Fitting a helical minibinder to a DUF488 family protein

A surface rich in arginine poses a mixed chemical problem. Each arginine ends in a positive charge that must be paired or left in water, yet its long stem can pack against nonpolar groups. The site considered here, on a DUF488 family protein from Sorangium cellulosum, set several arginines among tyrosines, histidines and aliphatic side chains. All structures and binding outcomes below were computed, not measured.

Target sequence: MIARYQIVRGRRRDGDPLPEGKRYDTRKHTQHVLRPTPEIVEAFLSDPSQAGFERFRAAYIAVLDQRFAEQASRFDALAQEARQGDVFLGCNCPTARQPDVRRCHTSLALEYLARKYPDLEVRFAAR

Starting binder, 64 residues forming two helices: MKQEILLKIDEIGADIFDKTFQKLLKYFDENGVKDEDIDYDEMYKIVYRIKKEFEETMQKLLNQ

Structure prediction before any mutation:
């Protein structure tokens, strides 16, 4: 199974314990294959409108498409781990500055993986 | 094989951050340290730096 989790810079809430399984930091400054680029994140933070989100979504999907074409084995390895156990993709969201996890790159990454690997059990955030 | 190792490095890096942060906060709670006395920004910087040094060092070794 694959889902997201929140990387917390403080105390975790009682209803959101650290999930058990394999956790990955996918934030923009990591080397993870699902990371967004700093440029597209900064553009979205500068214009958090719906139009700004649509541009972010299109840009992030284009980044993933290029990486899927060039580094497919990294995606395949992640998908295989998700077939064998529980995998969690990390980001800071939800935060006061970005409360809607559905606008987070991790949610977009889960949508992407669901399309590329239809056999995966993907769990989307309820919020 | 290399992709498997790269994923393992990323997984360990996340665990370093998450678990170290949890253990420090648990220790502070057990010793009566109040939230107002914890510099969360500095604590985050330190724990995140440890995570990054581990990831970057291991990634460099694999790219040789």
């Amino acid at each position: 199974m694959i889902a997201r989790y929140q990387i917390v810079r403080g105390r975790r809430r009682d209803g959101d314990p650290l999930p058990e399984g394999k956790r990955y930091d996918t934030r923009k400054h990591t080397q993870h294959v699902l990371r967004p680029t700093p440029e597209i994140v900064e553009a979205f933070l500068s214009d958090p409108s719906q139009a700004g989100f649509e541009r972010f979504r299109a840009a992030y999907i284009a980044v993933l498409d290029q990486r899927f074409a060039e580094q497919a084995s990294r995606f395949d390895a992640l998908a295989q781990e998700a077939r064998q156990g529980d995998v969690f993709l990390g980001c800071n969201c939800p935060t006061a500055r970005q409360p809607d996890v559905r606008r987070c790159h991790t949610s977009l990454a889960l949508e992407y993986l669901a399309r590329k690997y239809p056999d995966l059990e993907v769990r989307f955030a309820a919020r | 094989m290399k992709q498997e190792i790269l994923l393992k490095i990323d997984e360990i890096g996340a665990d370093i951050f998450d678990k170290t942060f949890q253990k420090l906060l648990k220790y502070f709670d057990e010793n009566g340290v109040k939230d107002e006395d914890i510099d969360y920004d500095e604590m985050y910087k330190i724990v995140y730096r440890i995570k990054k040094e581990f990831e970057e060092t291991m990634q460099k070794l694999l790219n040789q």

The first step combined Lys19Met, Asp29Glu, Lys51Arg and Gln59Val in the binder. Lys19 lay against target Leu18 near Arg23, Asp29 and Lys51 formed salt bridges with target Arg11 and Asp25, respectively, and Gln59 touched target Gln31. The variant badly underperformed the start in silico. It could not be placed reliably on the target, leaving the cause unclear.

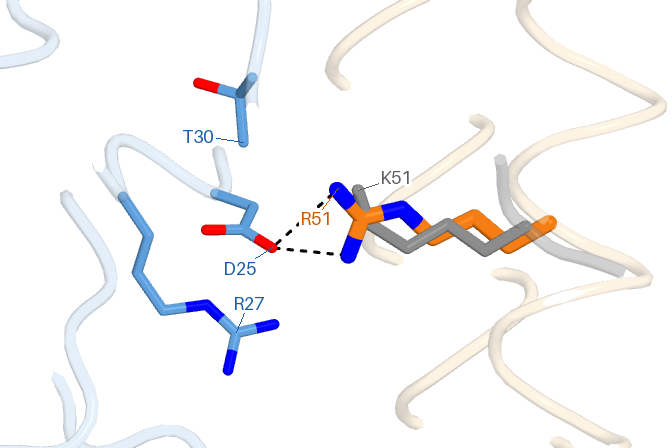
Lys51Arg beside target Asp25, Arg27 and Thr30, with the old side chain gray, the new one orange and target residues blue. Each close-up shows one of several predicted models, with close polar atoms joined by dashes; the text counts only contacts that most of the models share.

Next came Met1Asn, Leu7Met, Gln22Phe and Lys51Phe. Met1 had no steady partner, whereas Leu7 touched target Tyr24 and Ala77, Gln22 met target Leu18, and Lys51 paired with target Asp25. Predicted affinity was far lower, with no dependable binding mode. Losing the lysine's charge pair may have contributed.

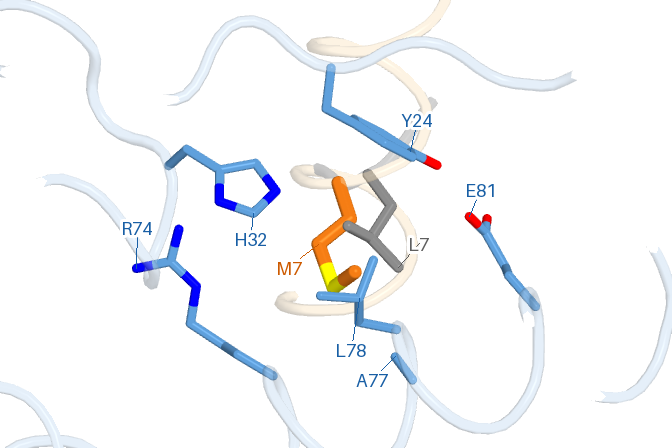
Leu7Met overlaid on the earlier pose, near target Tyr24, Ala77 and Leu78.

Tyr44Phe removed a hydroxyl from the binder's second helix, where the tyrosine rested on target Arg9 and hydrogen-bonded to Arg27. This swap was expected to hurt binding. Phenylalanine kept the Arg9 contact but lost the bond, suggesting that a polar link to Arg27 was useful.

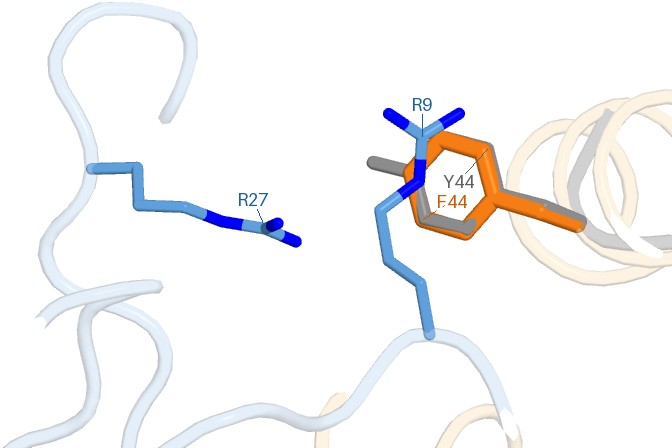
Tyr44Phe with target Arg9 and Arg27.

Gln59Ile changed the binder residue lying against target Gln31. Predicted affinity was essentially unchanged, and the swap was not kept. Isoleucine made the same contact, so the amide appeared dispensable.

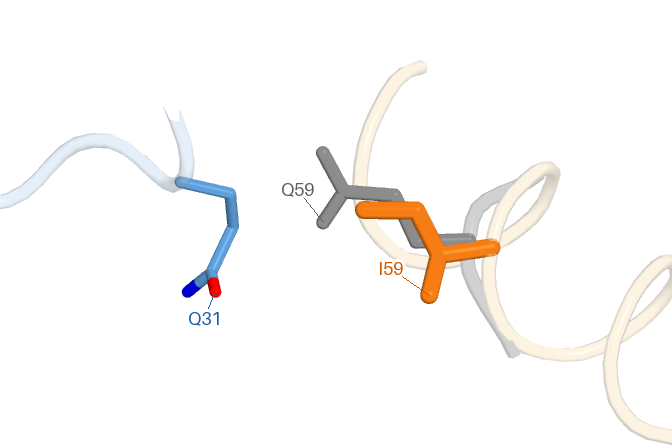
Gln59Ile beside target Gln31.

Tyr44Trp returned to the tyrosine spanning target Arg9 and Arg27. It was predicted to destabilize the complex greatly. Like phenylalanine, tryptophan touched Arg9 without bonding to Arg27. Its bulk may have added a penalty, although the contacts did not explain the larger loss.

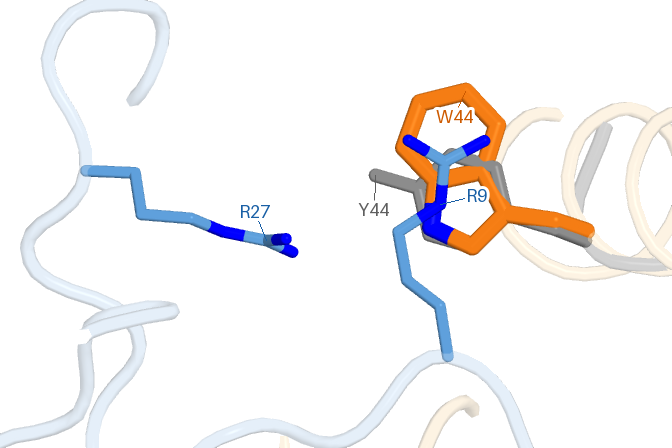
Tyr44Trp with target Arg9 and Arg27.

Gln3Met, Leu7Met and Asp18Ala then altered the first helix. Gln3 touched target Ser73 and Arg74, and Leu7 touched target Tyr24 and Ala77. Asp18 lay against target Leu18, hydrogen-bonded to Tyr5 and paired with Arg23. The combination underperformed in silico. Met3 retained only Arg74, Met7 exchanged Tyr24 for target Leu78 and Glu81, and Ala18 retained only Leu18. The new packing probably could not repay the lost interactions.

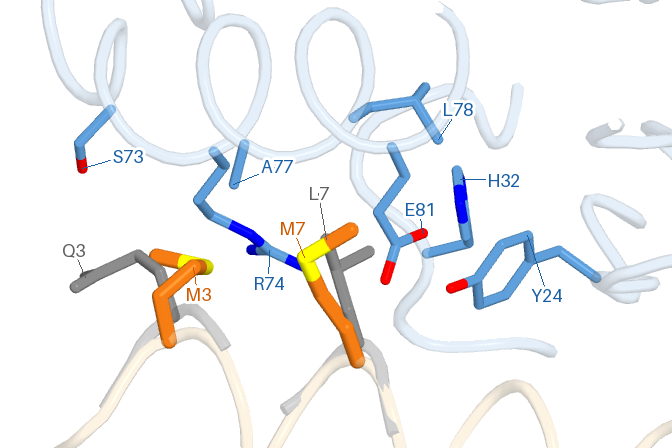
Leu7Met and Gln3Met near target Tyr24, Ser73, Arg74 and Ala77.

Another step joined Ile38Lys, Tyr40Gln and Gln59Ser. Ile38, in the binder's loop, grazed target Arg11, Tyr40 covered target Gly10 and hydrogen-bonded to Arg11, and Gln59 met target Gln31. Predicted affinity fell steeply, and no convincing complex emerged. Removing the ring while adding a positive charge near Arg11 was a plausible cause.

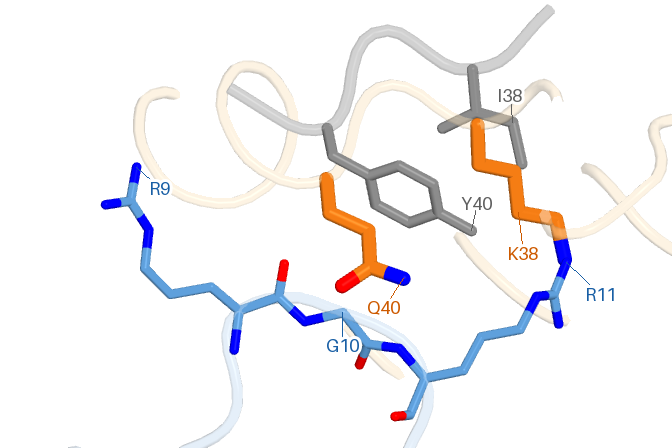
Tyr40Gln and Ile38Lys overlaid on the earlier pose, with target Arg9, Gly10 and Arg11.

Glu11Asp, Asp18Glu, Lys19Ser and Gln22Asp followed. Glu11 leaned on target Lys22 and Tyr24, Asp18 linked target Tyr5 and Arg23, and the other two touched target Leu18. The set was expected to hurt binding severely. Its placement was uncertain, though even swaps that conserve charge can move a carboxylate away from its partners.

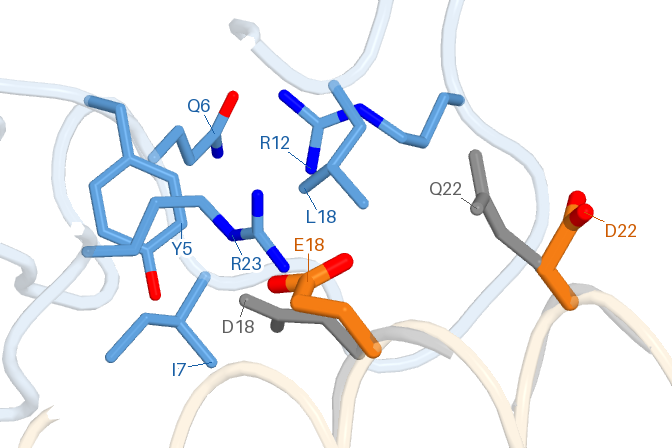
Asp18Glu and Gln22Asp overlaid on the earlier pose, near target Tyr5, Leu18 and Arg23.

Leu7Glu, Asp18Glu and Asp35Glu replaced the leucine on target Tyr24 and Ala77 and the aspartates paired with target Arg23 and Arg11. This variant underperformed heavily in silico and had no trustworthy pose. A charge in the leucine's largely nonpolar surroundings was one possible reason.

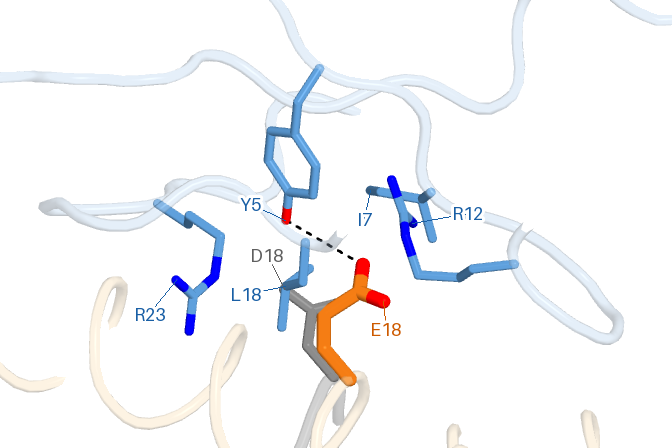
Asp18Glu near target Tyr5, Leu18 and Arg23.

Gln3Glu turned the amide resting on target Ser73 and Arg74 into an acid. Predicted affinity was higher, making this the best design so far. Glu3 kept both contacts and added a hydrogen bond to Ser73. A carboxylate is a strong acceptor, and the neighboring arginine probably favored its charge.

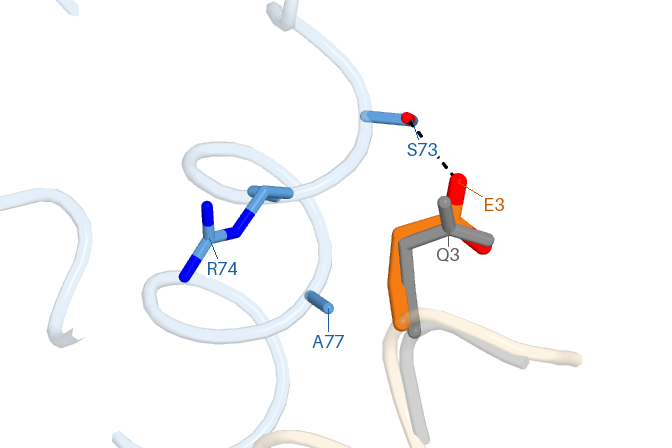
Gln3Glu with target Ser73, Arg74 and Ala77.

On that background, Asp18Ile replaced the aspartate bonded to target Tyr5 and Arg23. The swap was predicted to destabilize the complex strongly. Isoleucine still touched target Tyr5 and Leu18, but the hydrogen bond and salt bridge vanished, implying that packing alone was insufficient here.

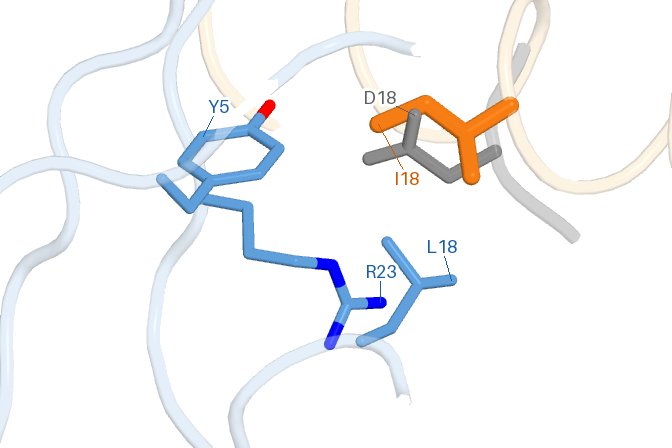
Asp18Ile with target Tyr5, Leu18 and Arg23.

Ala14Ser, Tyr44Arg, Tyr48Glu and Lys51Gln came together. Ala14 sat against target Arg23 and Tyr24, and Tyr44 spanned target Arg9 and Arg27. Tyr48 only brushed target Asp25, Arg27 and His29, while Lys51 paired with that aspartate. The variant outperformed the best design so far in silico, and all four swaps were carried forward.

Ser14 hydrogen-bonded to the target backbone at Arg23 and Asp25, and Gln51 bonded to target Asp25 and His29. Glu48 touched His29 and formed a salt bridge with target Arg27, perhaps making up for the bond lost with Tyr44. Arg44 lay against target Arg9 despite their like charges, so not every swap necessarily contributed.

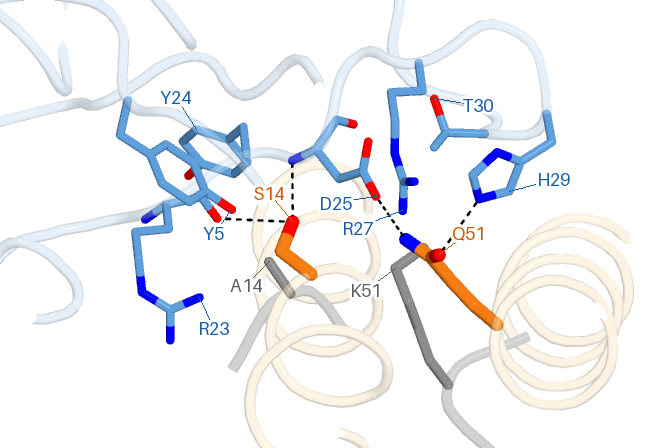
Ala14Ser and Lys51Gln near target Arg23, Tyr24, Asp25 and His29.

The following step made Glu11Gln, Leu25Thr and Gln59Ile. Glu11 touched target Lys22 and Tyr24, Leu25 touched target Gly10 and Arg11, and Gln59 met target Gln31. Together they were predicted to stabilize the complex, and they were kept. Gln11 added a hydrogen bond to Tyr24, Thr25 stayed on Arg11, and Ile59 stayed on Gln31. The backbone of binder Val33 also gained a bond to Arg11. Since Gln59Ile alone had been neutral earlier, the other swaps seemed the likelier contributors.

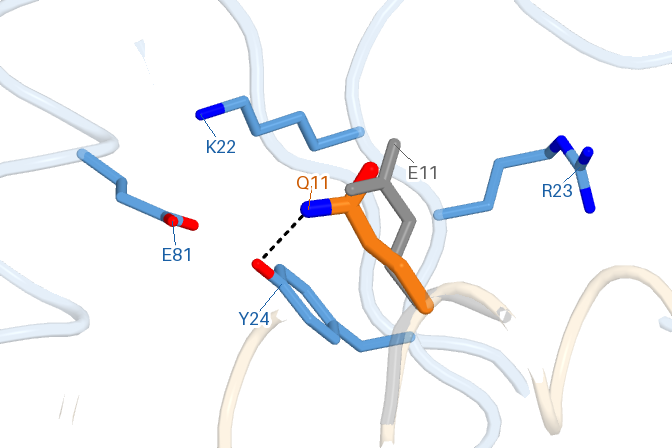
Glu11Gln with target Lys22, Arg23, Tyr24 and Glu81.

Ser14Arg lengthened the residue bonded to the backbone of target Arg23 and Asp25. Predicted affinity dropped sharply. Arginine gained a salt bridge to Asp25 and a hydrogen bond to target Tyr5, but gave up the backbone bonds and approached the positive target Arg27. The position apparently suited a small side chain.

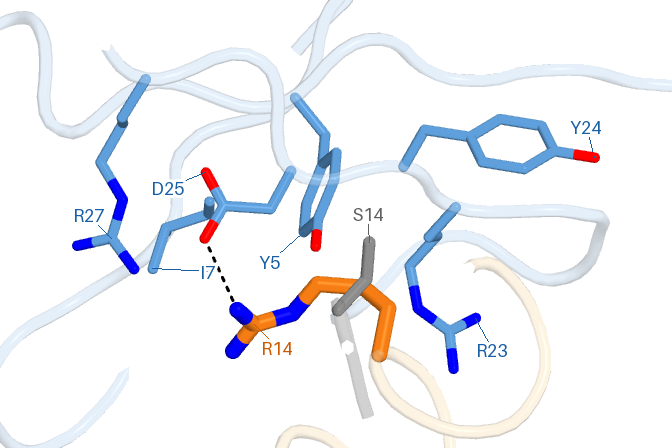
Ser14Arg near target Tyr5, Arg23, Asp25 and Arg27.

Ser14Ala, Asp18Glu, Asp35Glu and Glu48Phe changed that same serine and the acids paired with target Arg23, Arg11 and Arg27, respectively. The result underperformed by a wide margin in silico. No reliable arrangement was found, but alanine and phenylalanine lacked the groups behind their predecessors' polar bonds, which may have mattered.

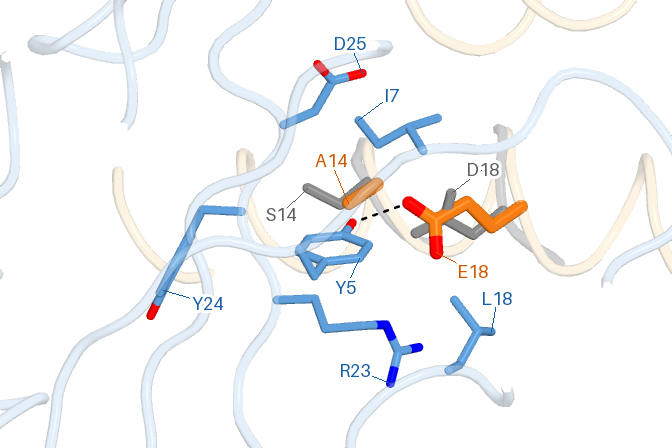
Asp18Glu and Ser14Ala near target Tyr5, Arg23, Tyr24 and Asp25.

Leu7Glu was then tried alone, on a leucine now nestled among target Tyr24, Ala77, Leu78 and Glu81. It was expected to hurt binding greatly. The binder shifted, and Glu7 instead touched target His32, bonded to the backbone of target Val33 and paired with Arg74, while binder Glu3 lost its bond to target Ser73. The leucine's patch probably could not accommodate a charge.

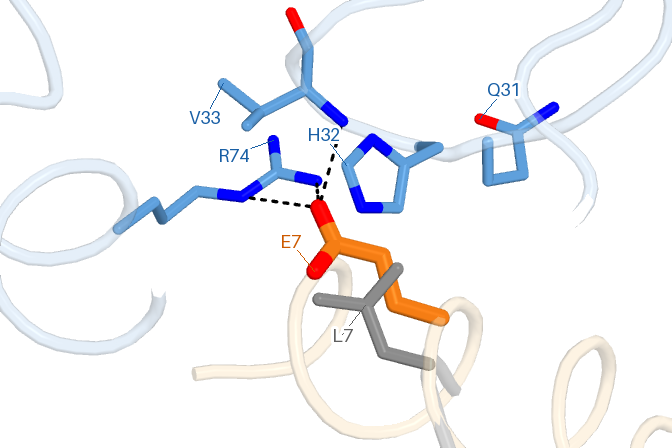
Leu7Glu with the old binder overlaid on the new pose, beside target Gln31, His32, Val33 and Arg74.

Leu7Pro, Gln11Met, Phe17Leu and Phe21Ile ran along the first helix. Leu7 filled the same patch, Gln11 bonded to target Tyr24, Phe17 covered target Ile7, Arg9 and Arg27, and Phe21 covered target Arg9 and Gly10. Predicted affinity was much lower. Pro7 and Ile21 scarcely reached the target, Leu17 kept only Ile7, and Met11 packed without the hydrogen bond. Thinner packing was a likely cause, perhaps compounded by proline's tendency to disrupt helices.

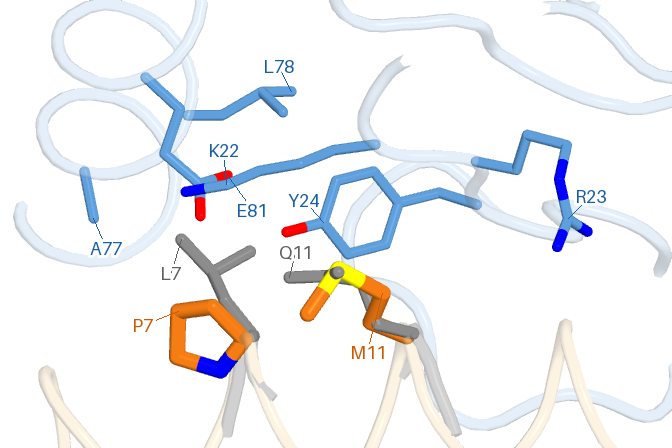
Gln11Met and Leu7Pro near target Lys22, Tyr24, Ala77 and Glu81.

Ser14Tyr, Asp18Gln and Asp29Tyr replaced the serine on the target backbone and the acids paired with target Arg23 and Arg11. They were predicted to destabilize the complex severely, and the binder's position was unresolved. Crowding at binder position 14 and the loss of negative charge could both have contributed.

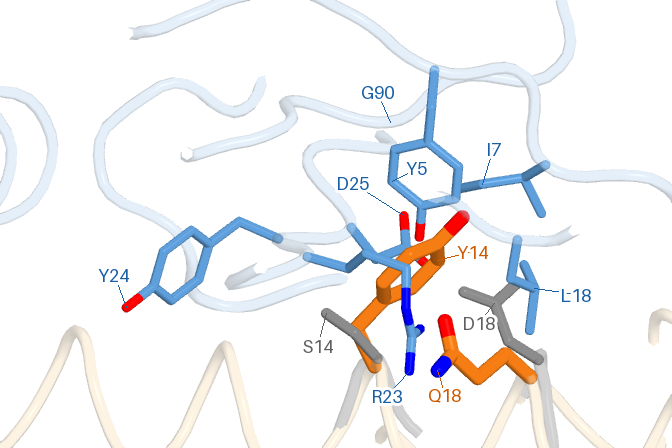
Ser14Tyr and Asp18Gln overlaid on the earlier pose, near target Tyr5, Arg23, Tyr24 and Asp25.

The best design overall carried Gln3Glu, Glu11Gln, Ala14Ser, Leu25Thr, Tyr44Arg, Tyr48Glu, Lys51Gln and Gln59Ile. It far outperformed the start in silico, with a confidently modelled interface.

Final sequence: MKEEILLKIDQIGSDIFDKTFQKLTKYFDENGVKDEDIDYDEMRKIVERIQKEFEETMIKLLNQ

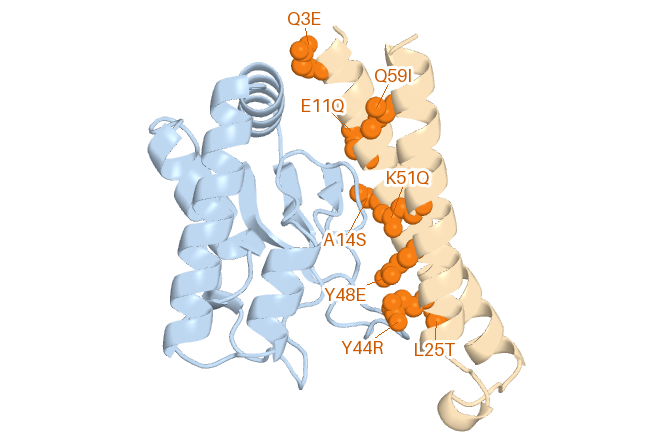
The final complex, with the target pale blue, the binder pale orange and side chains that differ from the start as orange spheres.

On the binder's first helix, the predictions favored Glu3 beside target Ser73 and Arg74, nonpolar Leu7 against target Tyr24 and Ala77, a small residue such as Ser14 against the target strand, and Asp18 linking target Tyr5 and Arg23. Evidence from combined swaps also supported aromatic Phe17 and Phe21, hydrogen-bonding Gln11 and Gln51, and Glu48 as a partner for target Arg27. Binder Asp29, Asp35 and Tyr40 held target Arg11 in the model, while position 59 accepted glutamine or isoleucine. The predictions disfavored an acid at binder position 7, bulk at 14, a nonpolar residue at 18, and leaving target Arg27 without a polar partner.